# Annotating a minibinder against a bacterial EthD domain-containing protein

The starting design is an 88-residue minibinder that lays its second strand along an exposed strand of the target, a bacterial EthD domain-containing protein. All structures here are models, and every effect on binding is a computational prediction.

Target sequence: MSICRTTIVEFHTEADAEALIKDYNENYESMFPTVEIVLNSKVNPTTTINNAVFADMESIEKTDSEARQAFLEKHKNGMKNVITYVGEVTLSK

Starting design: MEIEEFEVVVPRGDVADGLEEVVAFLARRGFSREEFDPFIESVRAGIGLIVEYNHYSPELNTLVTARATFEGDRVTLRVVLRRDPPPR

In silico complex, binder last:
Amino acid sequence: MSICRTTIVEFHTEADAEALIKDYNENYESMFPTVEIVLNSKVNPTTTINNAVFADMESIEKTDSEARQAFLEKHKNGMKNVITYVGEVTLSK
Amino acid sequence: MEIEEFEVVVPRGDVADGLEEVVAFLARRGFSREEFDPFIESVRAGIGLIVEYNHYSPELNTLVTARATFEGDRVTLRVVLRRDPPPR
């Protein structure tokens, strides 16, 4: 059962958003080697939505505890709000 | 870095009681309920398998991670506070 982790970030400034987007684009593969699909979208200058699909909960847990926490710590000063939901994937193509 | 953790496990029917324990823990550490409204509302709504909320207080130099995990009739509410030492 595939799962999707959806992260919605509001940033203090457009520059903060751009810094995180650049860092994520350059490093996501090494940070989350079990990710199967990633869509990171900039829905306005200070808001991003990330959808990351994993094969199962074990796959997400193998990567999330250390790499994700380090990434959040790195960018914490630029982030105003970060909310994350994990749910079942019902369709992907 | 200093790390402090809190965890409570409740049945789904008791999630409001569990959230009050989370709020009390955070209040004793200087965080208001309002600072965590997005987490509280999402957990009350029962959204997803996991709800995670990250909140950084520059005043307290603390990154708070609040997480709710839904497994059957069991809800685990966990809060981790990570405080960076001041620069020296």

Binder L49, I50, E52 and N54 form backbone hydrogen bonds with target V86, T84 and V82, joining the strands into a shared sheet. On one face, binder S42, I47 and V51 gather around target Y85, while binder Y53 lies against target V82 and I83. On the other, binder E52 forms a salt bridge with target R68, and binder Y56, L63, R82 and D84 meet the target's helical stretch from Q69 to N77.

Every substitution is in the binder and is made on the best design so far.

## Y53->F/L63->F

The Y53->F/L63->F design is predicted to bind more tightly than the starting design. On the second strand, F53 gives up tyrosine's hydrogen bond to target N81 but still rests against N81, V82 and I83. On the third, F63 keeps leucine's contacts with target E73 and K76 and also reaches L72. Binder R82 trades a hydrogen bond to target Q69 for a salt bridge with E73.

The larger nonpolar surface at 63 plausibly covers the helix better, though neither substitution can be credited separately. Both carry forward.

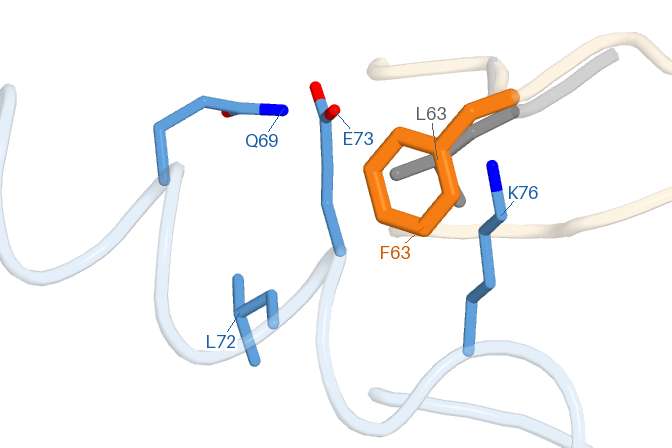
L63->F beside target Q69, L72, E73 and K76, with the old side chain gray, the new one orange and target residues blue. Only one of the repeated predictions is pictured each time, with dashes for its possible hydrogen bonds; the text follows the consensus of the predictions, so the two can differ.

## S42->M/F53->M

Relative to the best design so far, S42->M/F53->M makes a poorer predicted binder. In the binder's second helix, M42 touches target I83 and Y85 but loses serine's hydrogen bond to Y85. M53 retains target N81 and I83 but lets go of V82. Either the missing hydrogen bond or the exchange of a flat ring for a flexible chain could be responsible.

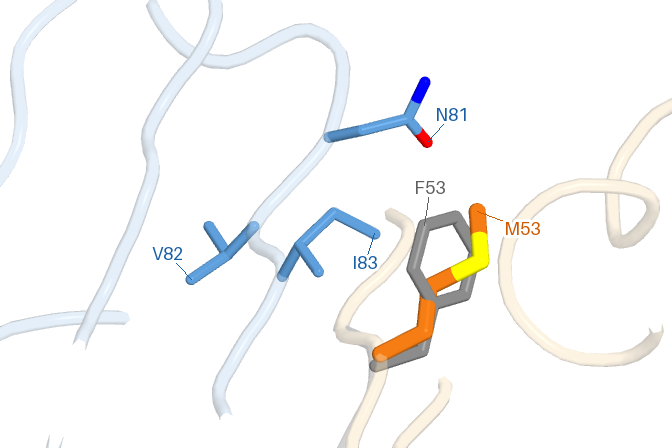
F53->M beside target N81, V82 and I83.

## F63->G

F63->G leaves computed binding far weaker than in the best design so far. Glycine has no side chain to cover target L72, E73 and K76, and binder R82 also loses its hold on target Q69 and E73. The ring seems to support the wider contact with this helix, although glycine may also destabilize the binder's own strand.

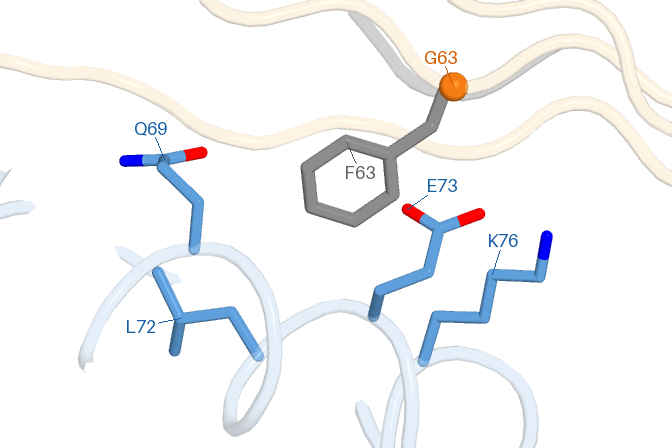
F63->G beside target Q69, L72, E73 and K76.

## N54->S

With N54->S, predicted binding worsens. Like asparagine, serine touches target V82 and keeps the backbone hydrogen bond to it, so the local contacts do not explain the result. The salt bridge between binder R82 and target E73 disappears, which may contribute.

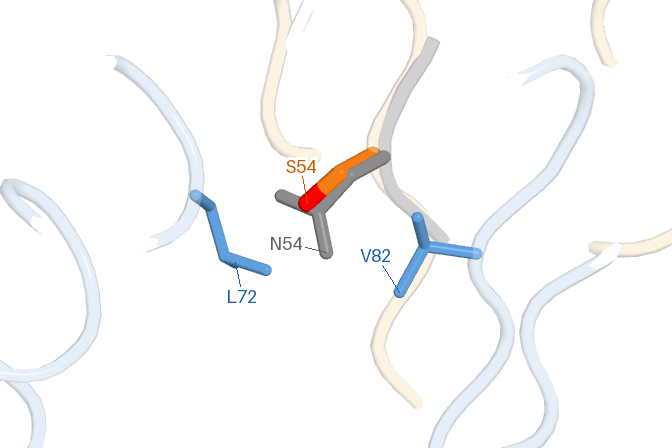
N54->S beside target L72 and V82.

## N54->D

The N54->D substitution is about neutral for predicted binding. Aspartate preserves the pairing with target V82 and also touches L72. It is nearly the same shape as asparagine, so, alongside the serine result, this suggests that size matters more than charge here. N54 stays.

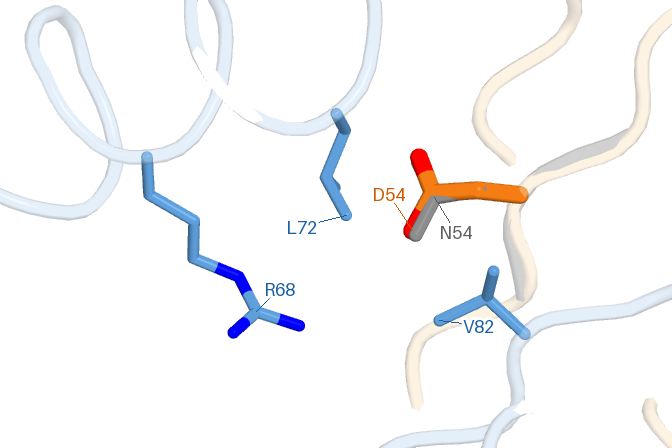
N54->D beside target R68, L72 and V82.

## I50->M/R82->M

The I50->M/R82->M design is expected to bind less tightly than the best design so far. M50 still pairs with target V86 but loses isoleucine's contact with M57, while binder L49 gains a contact with target V86. On the binder's fourth strand, M82 touches target E73 without a charge to form the salt bridge, and no longer reaches Q69. Either set of losses could account for the decline.

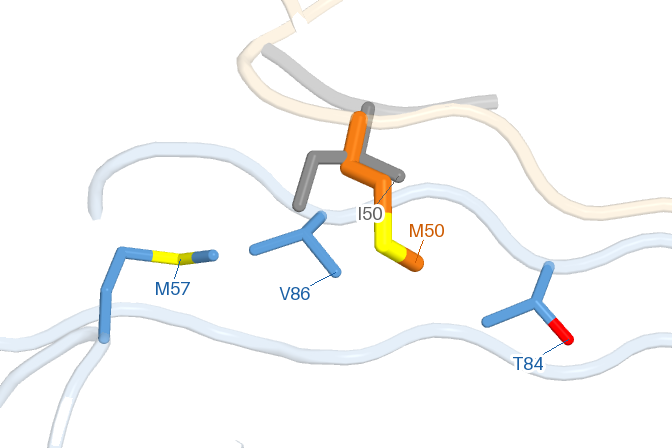
I50->M beside target M57, T84 and V86.

## R82->N

R82->N makes a poorer predicted binder than the best design so far. Arginine lies along target Q69 and pairs with E73, whereas the short, neutral asparagine only grazes E73. This single substitution suggests that reach, positive charge or both are valuable at 82.

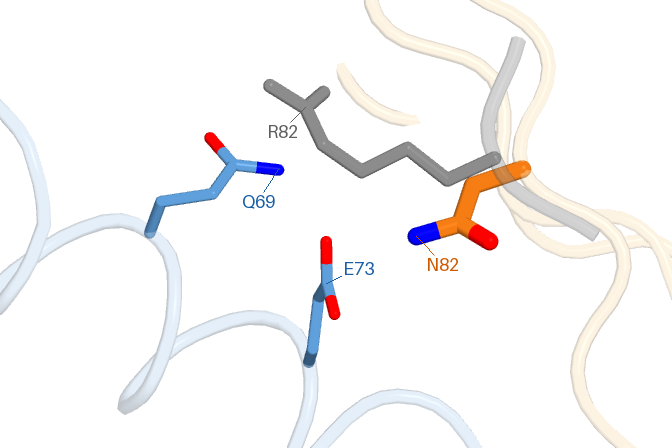
R82->N beside target Q69 and E73.

## H55->D

H55->D leaves modelled binding on par with the best design so far. Histidine, on the second strand, only brushes target K80 and N81, and aspartate only brushes K80. There seems to be little interaction to lose, and the new negative charge forms no salt bridge with that lysine. The substitution is not kept.

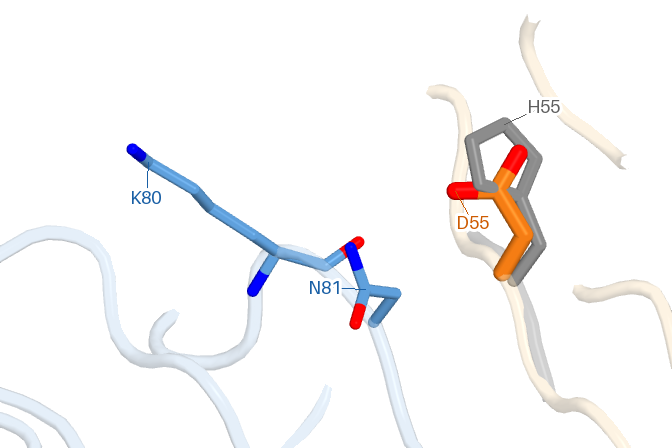
H55->D beside target K80 and N81.

## F39->A/L49->S

With F39->A/L49->S, modelled binding worsens. Position 39, in the second helix, has only marginal contact with target I83 before and after. S49 hydrogen-bonds to the backbone of target V86 but gives up leucine's contacts with M57 and G87. Binder I50 also loses target M57, while binder V51 gains target I83.

Reduced nonpolar cover on M57 is one possible cause. Removing the large F39 ring could also loosen the binder's own fold.

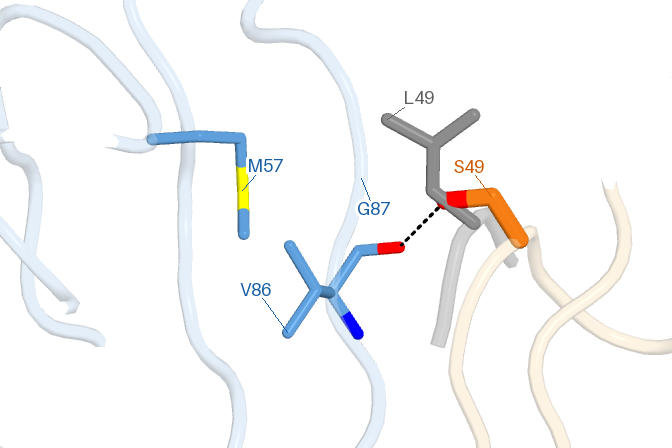
L49->S beside target M57, V86 and G87.

## E52->W

The E52->W substitution hurts predicted binding. Tryptophan keeps the backbone hydrogen bond with target T84 and spreads across R5, R68 and T84, but the salt bridge with R68 is gone. Next to arginines, a complementary charge appears to be worth more than added bulk.

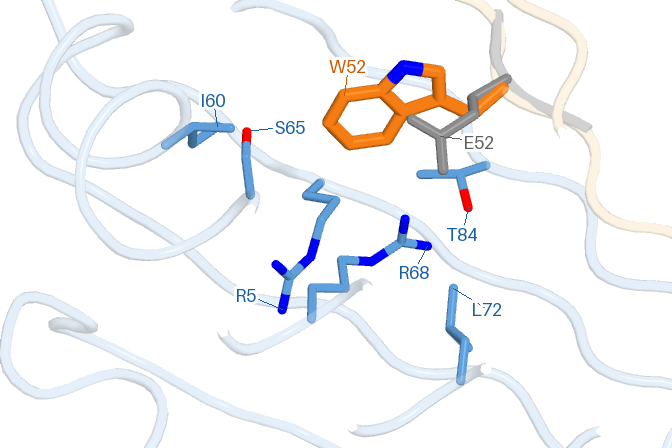
E52->W beside target R5, R68, L72 and T84.

## P38->D/F63->I

The P38->D/F63->I design is predicted to bind far less tightly than the best design so far. Position 38, in the second helix, stays at the fringe of target I83. I63 leaves target L72 and E73 and scarcely reaches K76.

The interface also shifts. Binder I50, N54 and R82 lose side-chain contact with target M57, V82 and Q69, respectively, while binder V51 gains target I83, and binder Y56 gains target M79 and a backbone hydrogen bond with K80. The glycine result makes the lost ring the likelier cause, but P38->D may contribute.

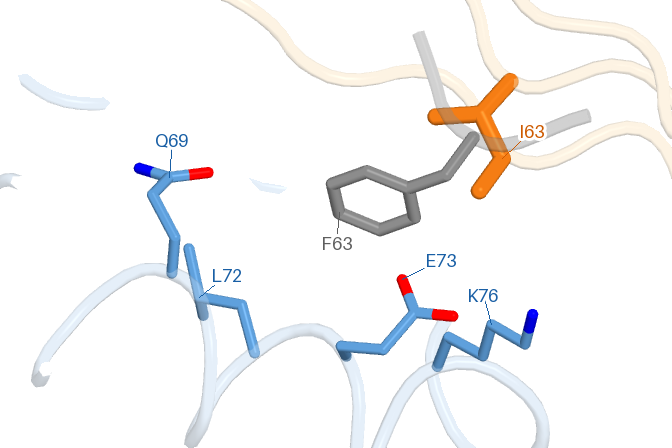
F63->I beside target Q69, L72, E73 and K76.

## L49->V

L49->V makes a predicted binder roughly equivalent to the best design so far. Valine keeps the backbone hydrogen bond with target V86 and rests against that residue instead of M57 and G87. A smaller nonpolar side chain that favors strands evidently suffices, so leucine's own contact with M57 seems dispensable. L49 stays.

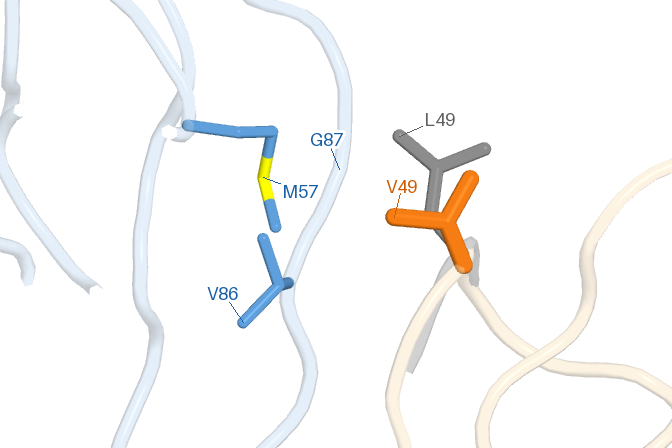
L49->V beside target M57, V86 and G87.

## H55->K

In computed binding, H55->K makes the binder superior to the best design so far. Where histidine only skims the target, lysine hydrogen-bonds to the backbone of target K80 and to N81. Its long, flexible chain probably brings a donor within reach of groups that histidine and aspartate fail to engage. K55 carries forward alongside F53 and F63.

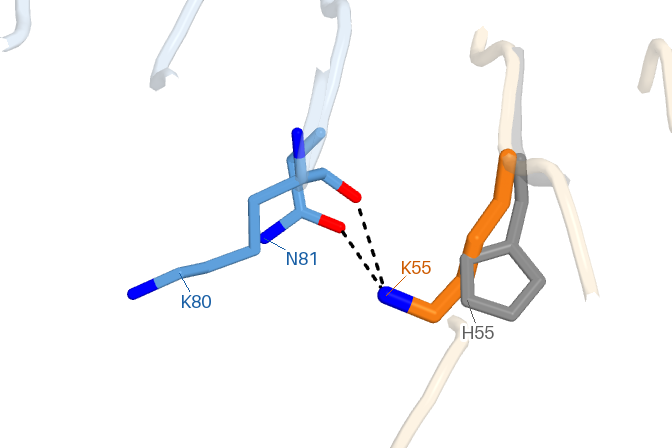
H55->K beside target K80 and N81.

## E71->R

With E71->R, predicted binding holds about level. Glutamate at this third-strand position has no lasting contact with the target, while arginine forms a salt bridge with target E61. A peripheral charge pair may gain little over each partner's interactions with water. The substitution is not kept.

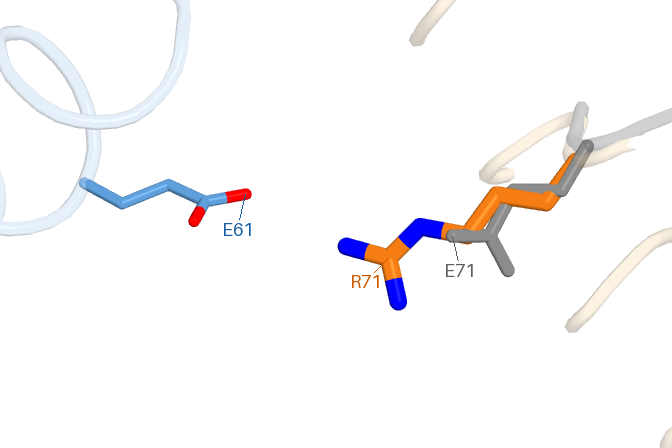
E71->R beside target E61.

## G48->I/I50->Y

The G48->I/I50->Y pair greatly hurts predicted binding. In the loop before the second strand, I48 loses glycine's faint contact with target V86. Y50 still pairs with V86 but leaves M57. Between them, binder L49 loses target M57 and its backbone hydrogen bond with V86. New side-chain contacts from binder L49 to target V86 and binder V51 to target I83 do not compensate.

This end of the shared sheet seems to fray, whether from a stiffer loop, an ill-fitting ring or both.

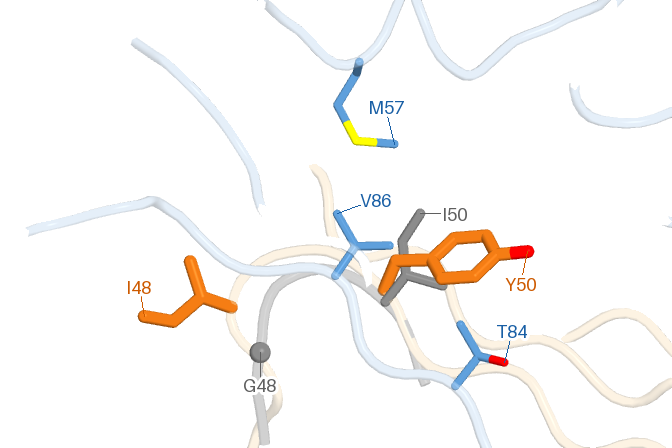
I50->Y and G48->I beside target M57, T84 and V86.

## E52->D/K55->E

The E52->D/K55->E design is expected to bind far less tightly than the best design so far. D52 retains both the salt bridge with target R68 and the backbone hydrogen bond with T84. E55 loses lysine's hydrogen bonds and only grazes target K80. Binder F53, Y56 and F63 also lose target V82, N77 and L72, respectively.

Losing lysine probably explains part of this. However, aspartate at 55 matched histidine, so an acid there is not necessarily harmful, and the shorter D52 may share responsibility by pulling the strand out of position.

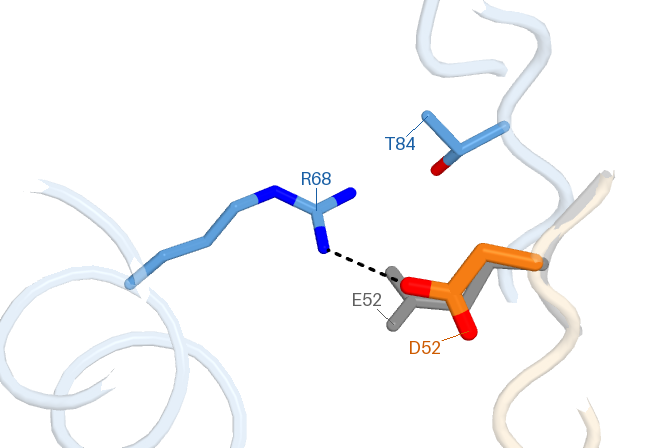
E52->D beside target R68 and T84.

## What this target wants from a binder

The best design overall is Y53->F/H55->K/L63->F. It has a confidently modelled interface and is predicted to bind far better than the starting design.

Final design: MEIEEFEVVVPRGDVADGLEEVVAFLARRGFSREEFDPFIESVRAGIGLIVEFNKYSPELNTFVTARATFEGDRVTLRVVLRRDPPPR

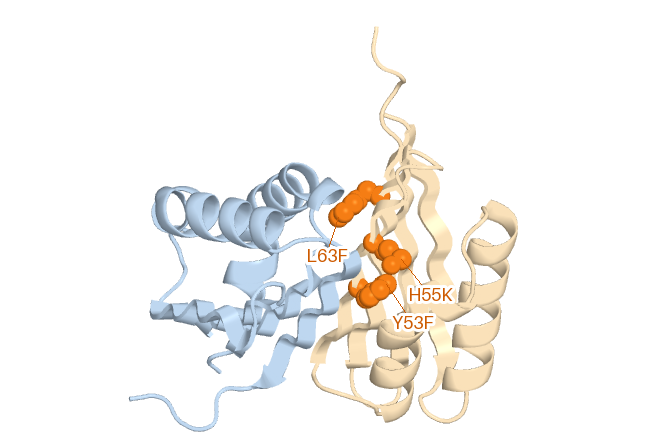
The whole final complex, with the target pale blue, the binder pale orange and side chains that differ from the start as orange spheres.

The predictions favor a binder strand, positions 49 to 55, paired with the target's exposed strand. Along it they favor leucine or valine at 49, glutamate at 52 facing target R68, asparagine or aspartate at 54, and lysine at 55 reaching target K80 and N81. Against the target's helix, they favor phenylalanine at 63 over L72, E73 and K76, and arginine at 82 beside Q69 and E73.

Binder S42 at target Y85, G48 in the loop, I50 at target M57 and F53 at target V82 also look worth keeping, though each was changed only in combination.

The predictions argue against removing the ring at 63, shortening 54 to serine, replacing the charged side chains at 52 or 82 with neutral ones, or adding bulk at 48 and 50 together. A new peripheral salt bridge, like the one from position 71, brings no clear predicted gain.